# Side-chain replacements in a nanobody against Rpo7

The target is DNA-directed RNA polymerase subunit Rpo7 from a Thermoproteota archaeon.

Target sequence: MFRIVNARATIAIPTSSLRPKVDLDKLLLDLAREEYEDRYLDGVGYIIAVTSAKPPRFASIFPRSGNLYTEAEMEMLVWYPFLKEVIYAKVADVREFGVFLQIGPIEGLVHISQVLDDFVSYDKRGSRILAKKTKRILNKFDDVRARIISVSSGQSESFKLAFTMRQPFLGKLEWIKEDLEKITKKK

Starting nanobody, numbered sequentially along the chain: QVQLQESGGGLVQAGGSLRLSCAASGYTFSDYSYGWYRQAPGKEREFVAAITSEGFTAYADSVKGRFTISRDNAKNTVYLQMNSLKPEDTAVYYCAANGPGRIIYSYWGQGTQVTVSS

This is the structural model for those sequences.
Amino acid sequence: MFRIVNARATIAIPTSSLRPKVDLDKLLLDLAREEYEDRYLDGVGYIIAVTSAKPPRFASIFPRSGNLYTEAEMEMLVWYPFLKEVIYAKVADVREFGVFLQIGPIEGLVHISQVLDDFVSYDKRGSRILAKKTKRILNKFDDVRARIISVSSGQSESFKLAFTMRQPFLGKLEWIKEDLEKITKKK
Amino acid sequence: QVQLQESGGGLVQAGGSLRLSCAASGYTFSDYSYGWYRQAPGKEREFVAAITSEGFTAYADSVKGRFTISRDNAKNTVYLQMNSLKPEDTAVYYCAANGPGRIIYSYWGQGTQVTVSS
């Protein structure tokens, strides 16, 4: 889920950046973006963008080791995942071990065992997933519905999303339409 | 195994103030991130505020400038100071906690009712 949040944190300003004609508001925004964009913060979420940054009216300034430290009031666009949340995504890549999904700037994995309730195989030549019984095919750029089943911080500071498409009314949108038609025809 | 207990809810007139408390028990209060969420009847649970172990604070736009999250590591307690309360702030308020390296809050309190009369 995307949301706008208002944050306050301390920003380091290198003293070498403080030139007579520098735009201090733009400098603070650029430093805040460098510090926070494309990072996740525990309990806050994944920071997509810092949209504004400015000092509070009575900021404390603390010089240390070639830096000035000041508080910044920031506006941020964040993404906060909820477990079991259903999302719409596009297939970004197809691999033997699974499928990468893209949700705006955010990427996550559907393990091969979570793609659908069928016997599936990876077709190297076509870079696609083939289902044995249903004859369903999943390709790069397909539109899908998926459920978040895991969210964690990786050891490399990136966060990891895992999804499933193996549950009712998940998977490729075309498959979902077919399944809905079967239910309505039974009645 | 973190346990969270909210208190300090109640009935207040519009323009009034309340301070919610969330008492935490478990291994490492100072290493955890905390947040406040709220849920009004018939609505989805809504983010209110968060505080990280490093002191980063974040607020929903709807409460900016009126609500303040804080933590007291000596008392293992998280606070939500709510000023200039409005009828639309009426909800059950939940405290939530997460250990280091996790995005999603793993522990939730049972909630405390806040009712703001016009």

Every structure and every effect on binding described here comes from computation, not from experiment.

## F56L

Is F56L a gain-of-affinity replacement? Yes, predicted affinity improves.

In the binder's CDR2, F56 rests on a largely hydrophobic patch formed by target A7, A9, Y36, L41, V44 and M76. Leucine keeps only the contacts with A9, Y36 and L41, so the extent of packing does not explain the gain. An aliphatic side chain may fit more comfortably than a rigid ring. This variant becomes the running best.

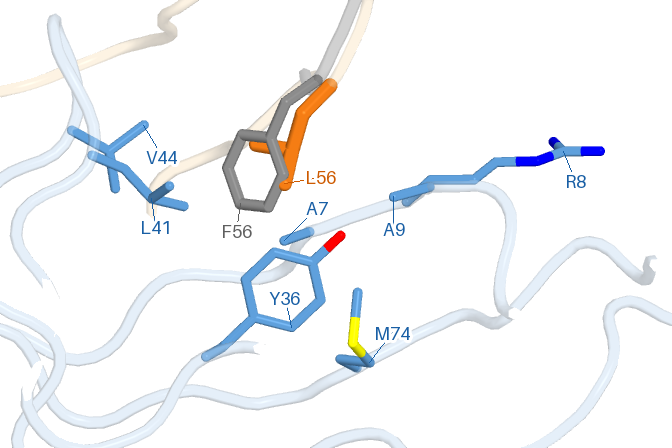
F56L, with the old side chain in gray, the new one in orange and target residues, including A9, Y36 and L41, in blue. Here and below, any dashes link polar atoms that lie close in one sampled model; only those that persist from model to model count as bonds in the text.

## G99S

Does G99S favour binding or disfavour it? Neither, the prediction suggests.

G99 in the binder's CDR3 only grazes target D42, and serine does the same. The added hydroxyl finds no steady partner on the target, and the running best keeps glycine.

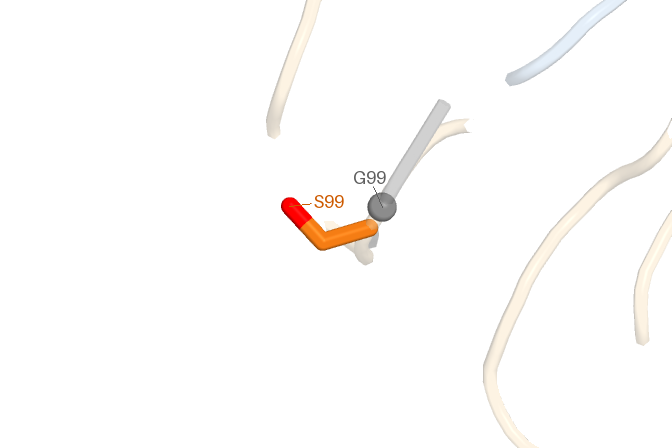
G99S, with no target residue near enough to be drawn.

## R102T

Is R102T a good idea or a bad one for binding? A good one: computed affinity rises.

The CDR3 arginine brushes target Y40 and D42 without forming a salt bridge, and threonine retains just a faint contact with D42. Elsewhere, binder framework residue Y37 gains a hydrogen bond to target R3. Shedding a long, flexible side chain that does little at the interface may let the binder settle better. R102T is carried forward alongside F56L.

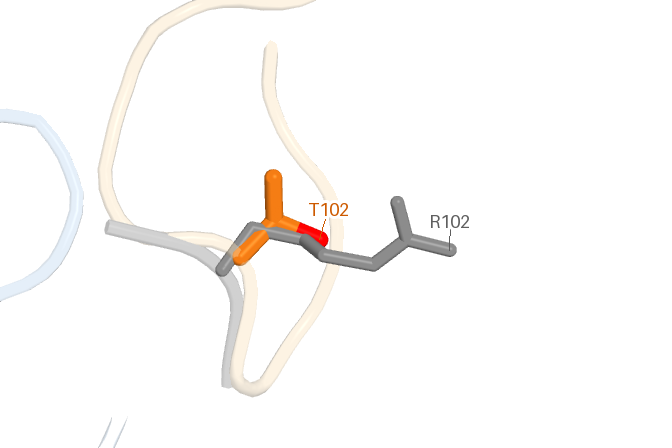
R102T, with no target residue within drawing range.

## L56G

What is the verdict on L56G? Strongly detrimental to predicted binding.

In the running best, binder L56 lies against target A7, A9, Y36 and L41. The glycine variant cannot be placed reliably on the target, so its contacts are unknown. Removing the side chain probably leaves the hydrophobic patch uncovered and may also loosen CDR2. Leucine stays.

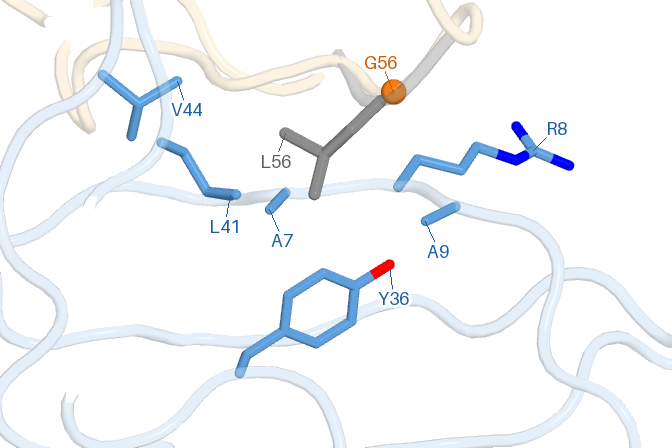
L56G laid onto the earlier design's pose, near target A7, A9, Y36 and L41.

## L56F/T57E/I103H

True or false: the L56F/T57E/I103H variant would outperform the running best. True, it is predicted to bind better.

Phenylalanine at binder position 56 again extends to target V44 and M76. Binder E57 keeps the backbone-to-backbone hydrogen bond that threonine makes with target R8 and also packs against that residue, whose positive charge plausibly suits a glutamate. Nearby, binder A58 loses its contact with target A7.

In CDR3, H103 preserves isoleucine's backbone hydrogen bond to target Y40 and its packing with Y40, V151, S152 and S153. It adds contact with target F159 and hydrogen bonds to D42, S153 and the backbone of S158. A ring that can both pack and hydrogen-bond seems suited to this mixed surface, but the replacements arrive together and none can take the credit alone. All three enter the running best.

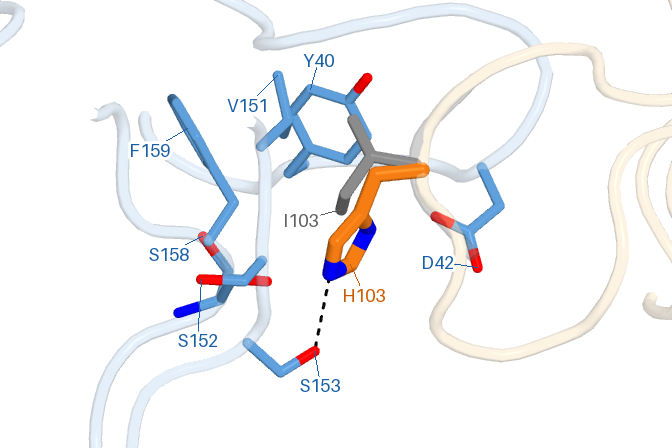
I103H among target Y40, D42, V151, S152, S153, S158 and F159.

## G99S in the H103 background

How would you summarise the effect of G99S now? Predicted binding is essentially unaltered.

Even with histidine nearby in CDR3, glycine and serine at binder position 99 each make only glancing contact with target D42. The running best is unchanged.

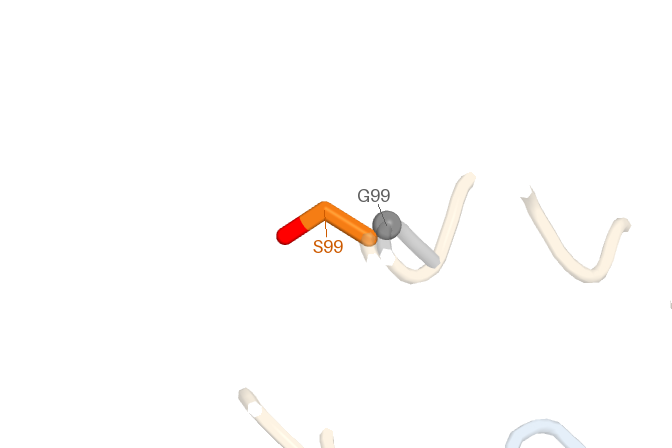
G99S, with no target residue close enough to appear.

## G55E

Is G55E a gain-of-affinity replacement? No, modelled affinity is about the same.

Binder G55 sits in CDR2, just within reach of target R8. A glutamate could in principle pair with that arginine, but E55 merely skims it. Opposite charges in the same neighbourhood do not guarantee a salt bridge. Glycine is retained.

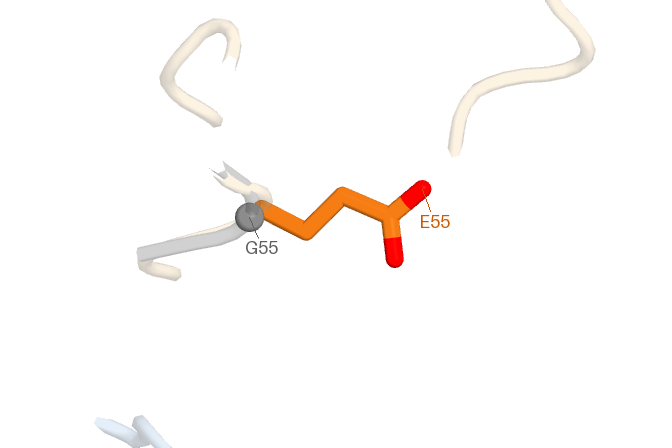
G55E, with no target residue near enough to be shown.

## S33R

Does S33R favour binding or disfavour it? It heavily disfavours predicted binding.

S33 in the binder's CDR1 hydrogen-bonds to the backbone of target D42. Arginine trades that bond for packing and a salt bridge with D42, while binder Y37 gains contact with target F82. These additions look attractive and do not account for the drop. The backbone bond may matter more, or arginine may be too bulky to sit here without strain. Serine stays.

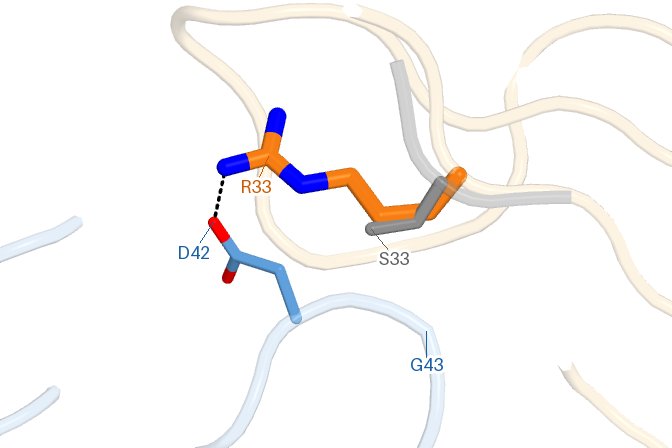
S33R beside target D42 and G43.

## P100Y

P100Y: good idea or bad idea? Neither, really. Computed binding holds steady.

P100 in CDR3 lightly touches target D42, and tyrosine makes no consistent target contact. Binder N98 gains a hydrogen bond to target D42, while binder H103 loses its packing with target V151. These shifts may cancel out, and the running best keeps proline.

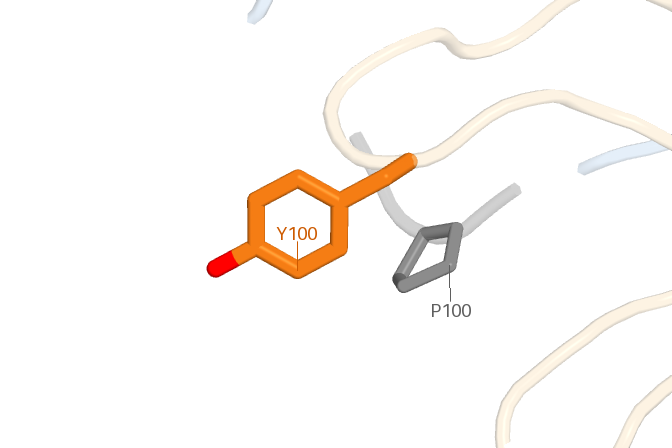
P100Y, with the old binder laid onto the new pose and no target residue close enough to be drawn.

## Y105W

What is the verdict on Y105W? Neutral, by prediction.

Y105 in CDR3 lies against target G43 and Y80. It hydrogen-bonds to the G43 backbone, and its own backbone bonds to Y80. Tryptophan keeps the packing and that backbone bond, but exchanges the bond to G43 for another to Y80. The trade appears even, so tyrosine remains.

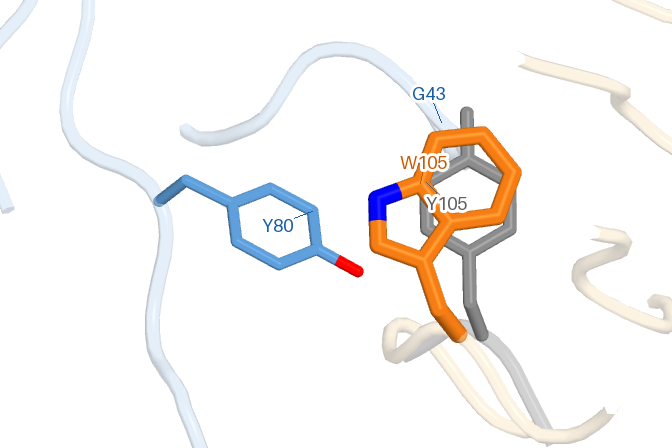
Y105W next to target G43 and Y80.

## Y105M

True or false: the Y105M variant would outperform the running best. False, the two are expected to roughly tie.

Methionine still touches target G43 and keeps the backbone hydrogen bond to target Y80, but it loses tyrosine's bond to G43 and its packing with Y80. Binder I104 now contacts Y80, perhaps compensating. Position 105 apparently does not require an aromatic ring, though the replacement is not adopted.

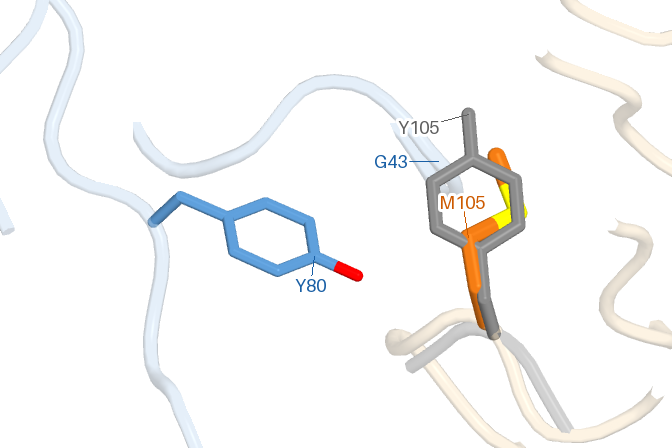
Y105M next to target G43 and Y80.

## F56Y

How would you summarise the effect of F56Y? Greatly reduced binding is predicted.

Binder F56 covers target A7, A9, Y36, L41, V44 and M76. With tyrosine, no dependable binding arrangement emerges, so the explanation is tentative. A hydroxyl pushed into this nonpolar patch could clash, or give up water without finding a hydrogen-bond partner. The running best keeps phenylalanine.

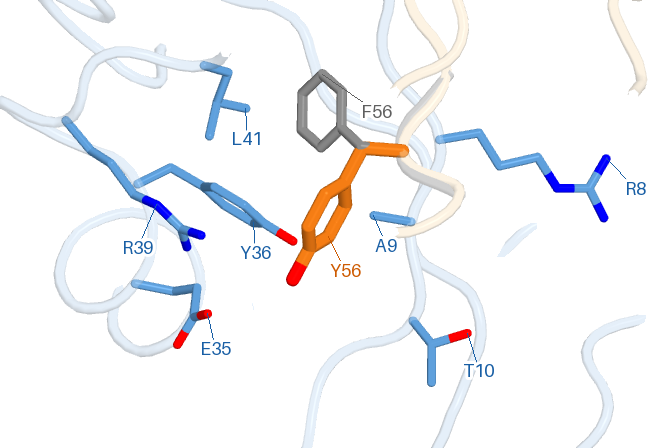
F56Y laid onto the earlier design's pose, with target residues including A9, E35, Y36 and L41.

## E57D/P100Y

Is E57D/P100Y a gain-of-affinity pair? No, it reduces predicted affinity.

Binder E57 packs against target R8 and pairs with its backbone. The shorter aspartate loses both interactions and only brushes target N6, A7 and R8. Binder Y100 again lacks steady contact, where proline grazes target D42. Elsewhere, binder Y37, A50 and F56 gain contacts with target F82, G43 and M74, respectively, and binder H103 loses target V151.

Because P100Y alone is neutral in the same background, E57D is the likelier cause, which suggests that negative charge is not enough at position 57. Neither replacement is kept.

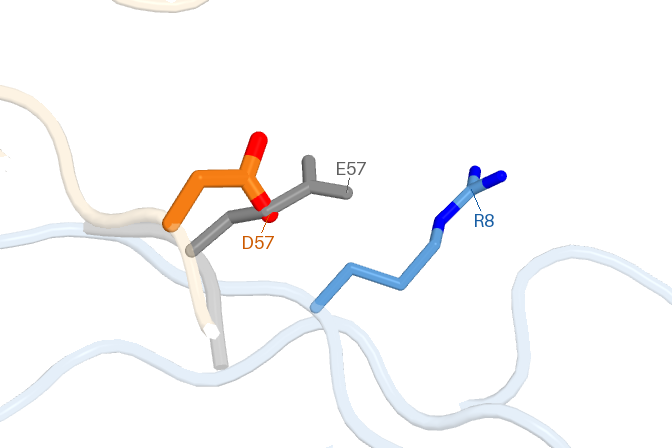
E57D beside target R8.

## A50Y

Does A50Y favour binding or disfavour it? It disfavours modelled binding by a wide margin.

A50 in CDR2 makes slight contact with target G43 and V44. Tyrosine presses against target D42, G43 and V44 and hydrogen-bonds to the D42 backbone. However, binder S33 loses its own bond to that backbone, and binder A58 loses its packing with target V5 and V44. The large ring seems to make its contacts at its neighbours' expense. Alanine stays.

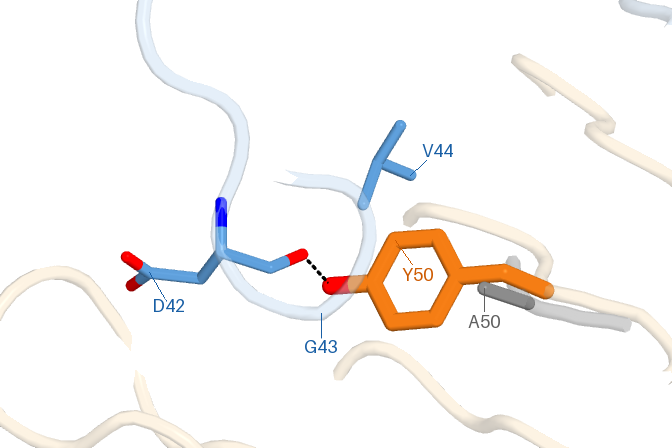
A50Y with target D42, G43 and V44.

## G55D/Y59I

Is G55D/Y59I a good idea or a bad one? Neither: expected binding hardly moves.

In CDR2, D55 has only marginal contact with target R8, as glycine does. I59 gives up tyrosine's packing with target N6 but preserves the hydrogen bond between their backbones, and binder D61 picks up contact with target I4. The backbone may therefore matter more than the side chain at position 59. The pair is not carried forward.

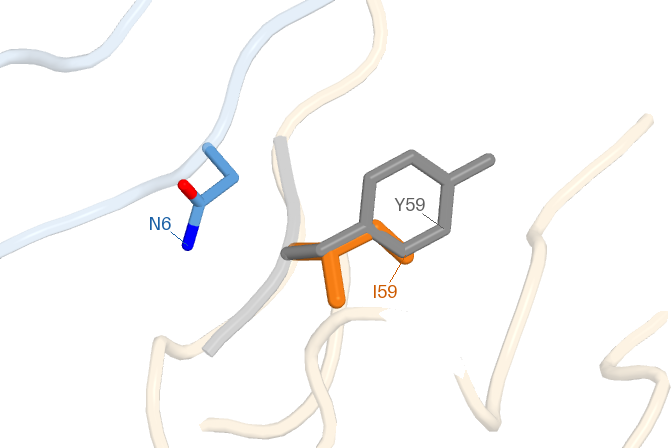
Y59I beside target N6.

## F56M/I104V

What is the verdict on F56M/I104V? Beneficial for predicted binding.

Binder M56 keeps phenylalanine's contacts with target A7, A9, Y36 and L41 and gives up V44 and M76, much as leucine does. In CDR3, V104 retains isoleucine's packing with target L83 and V151 and adds P81.

Elsewhere, binder Y37 gains contact with target F82, and binder N98 forms a hydrogen bond to target Y80. Binder A58 loses target V44, while binder H103 loses its packing with target Y40 and its bond to S153. Slimmer hydrophobic side chains may allow a better overall fit, although the two contributions cannot be separated. Both replacements are kept.

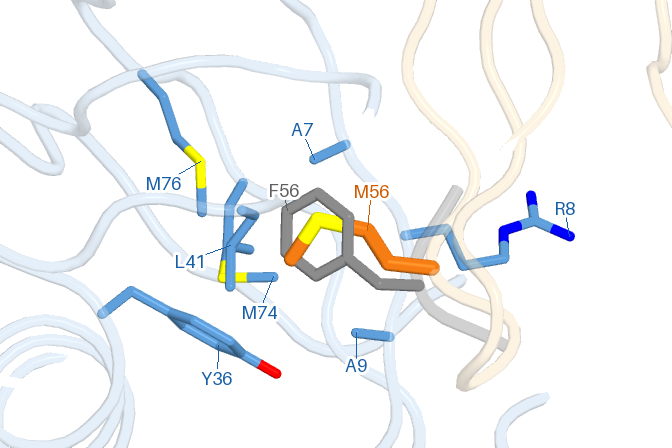
F56M among target residues including A7, A9, Y36, L41 and M76.

## F56M/T57E/R102T/I103H/I104V

The best design overall carries these five replacements. It is predicted to bind far better than the starting nanobody, and its interface is modelled with confidence.

Final sequence: QVQLQESGGGLVQAGGSLRLSCAASGYTFSDYSYGWYRQAPGKEREFVAAITSEGMEAYADSVKGRFTISRDNAKNTVYLQMNSLKPEDTAVYYCAANGPGTHVYSYWGQGTQVTVSS

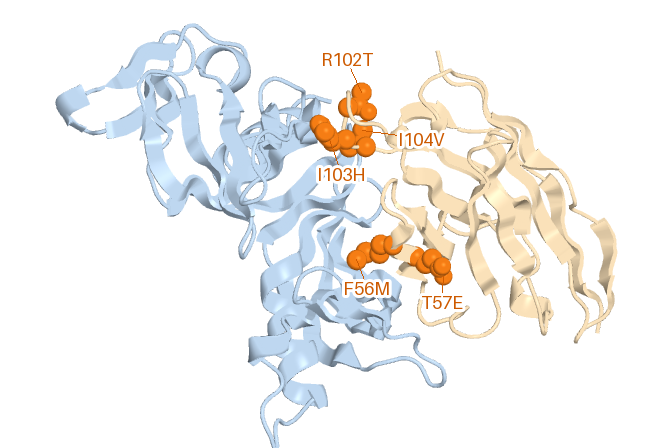
The whole final complex, with the target in pale blue, the binder in pale orange and the side chains that differ from the start as orange spheres.

## What Rpo7 wants from a binder

The predictions favour a nonpolar side chain at binder position 56, covering target A7, A9, Y36 and L41. Leucine beats phenylalanine in a direct comparison, and methionine does well together with V104. Beside it, the backbones of binder residues 57 and 59 pair with the target strand at R8 and N6, supported by binder F47, A58 and K64. Glutamate appears to suit position 57 better than aspartate.

Around target D42 and G43, they favour small binder residues, namely S33 and A50. In CDR3, threonine is preferred to arginine at 102. The best combination has histidine at 103 for both packing and hydrogen bonding, and a compact hydrophobic residue at 104 against target P81, L83 and V151. Binder position 105 accepts tyrosine, tryptophan or methionine, each keeping the backbone bond to target Y80.

The predictions argue against glycine or tyrosine at binder position 56, arginine at 33 and tyrosine at 50, even though the last two create new contacts. The replacements tried at the peripheral positions 55, 99 and 100 offer no computed gain.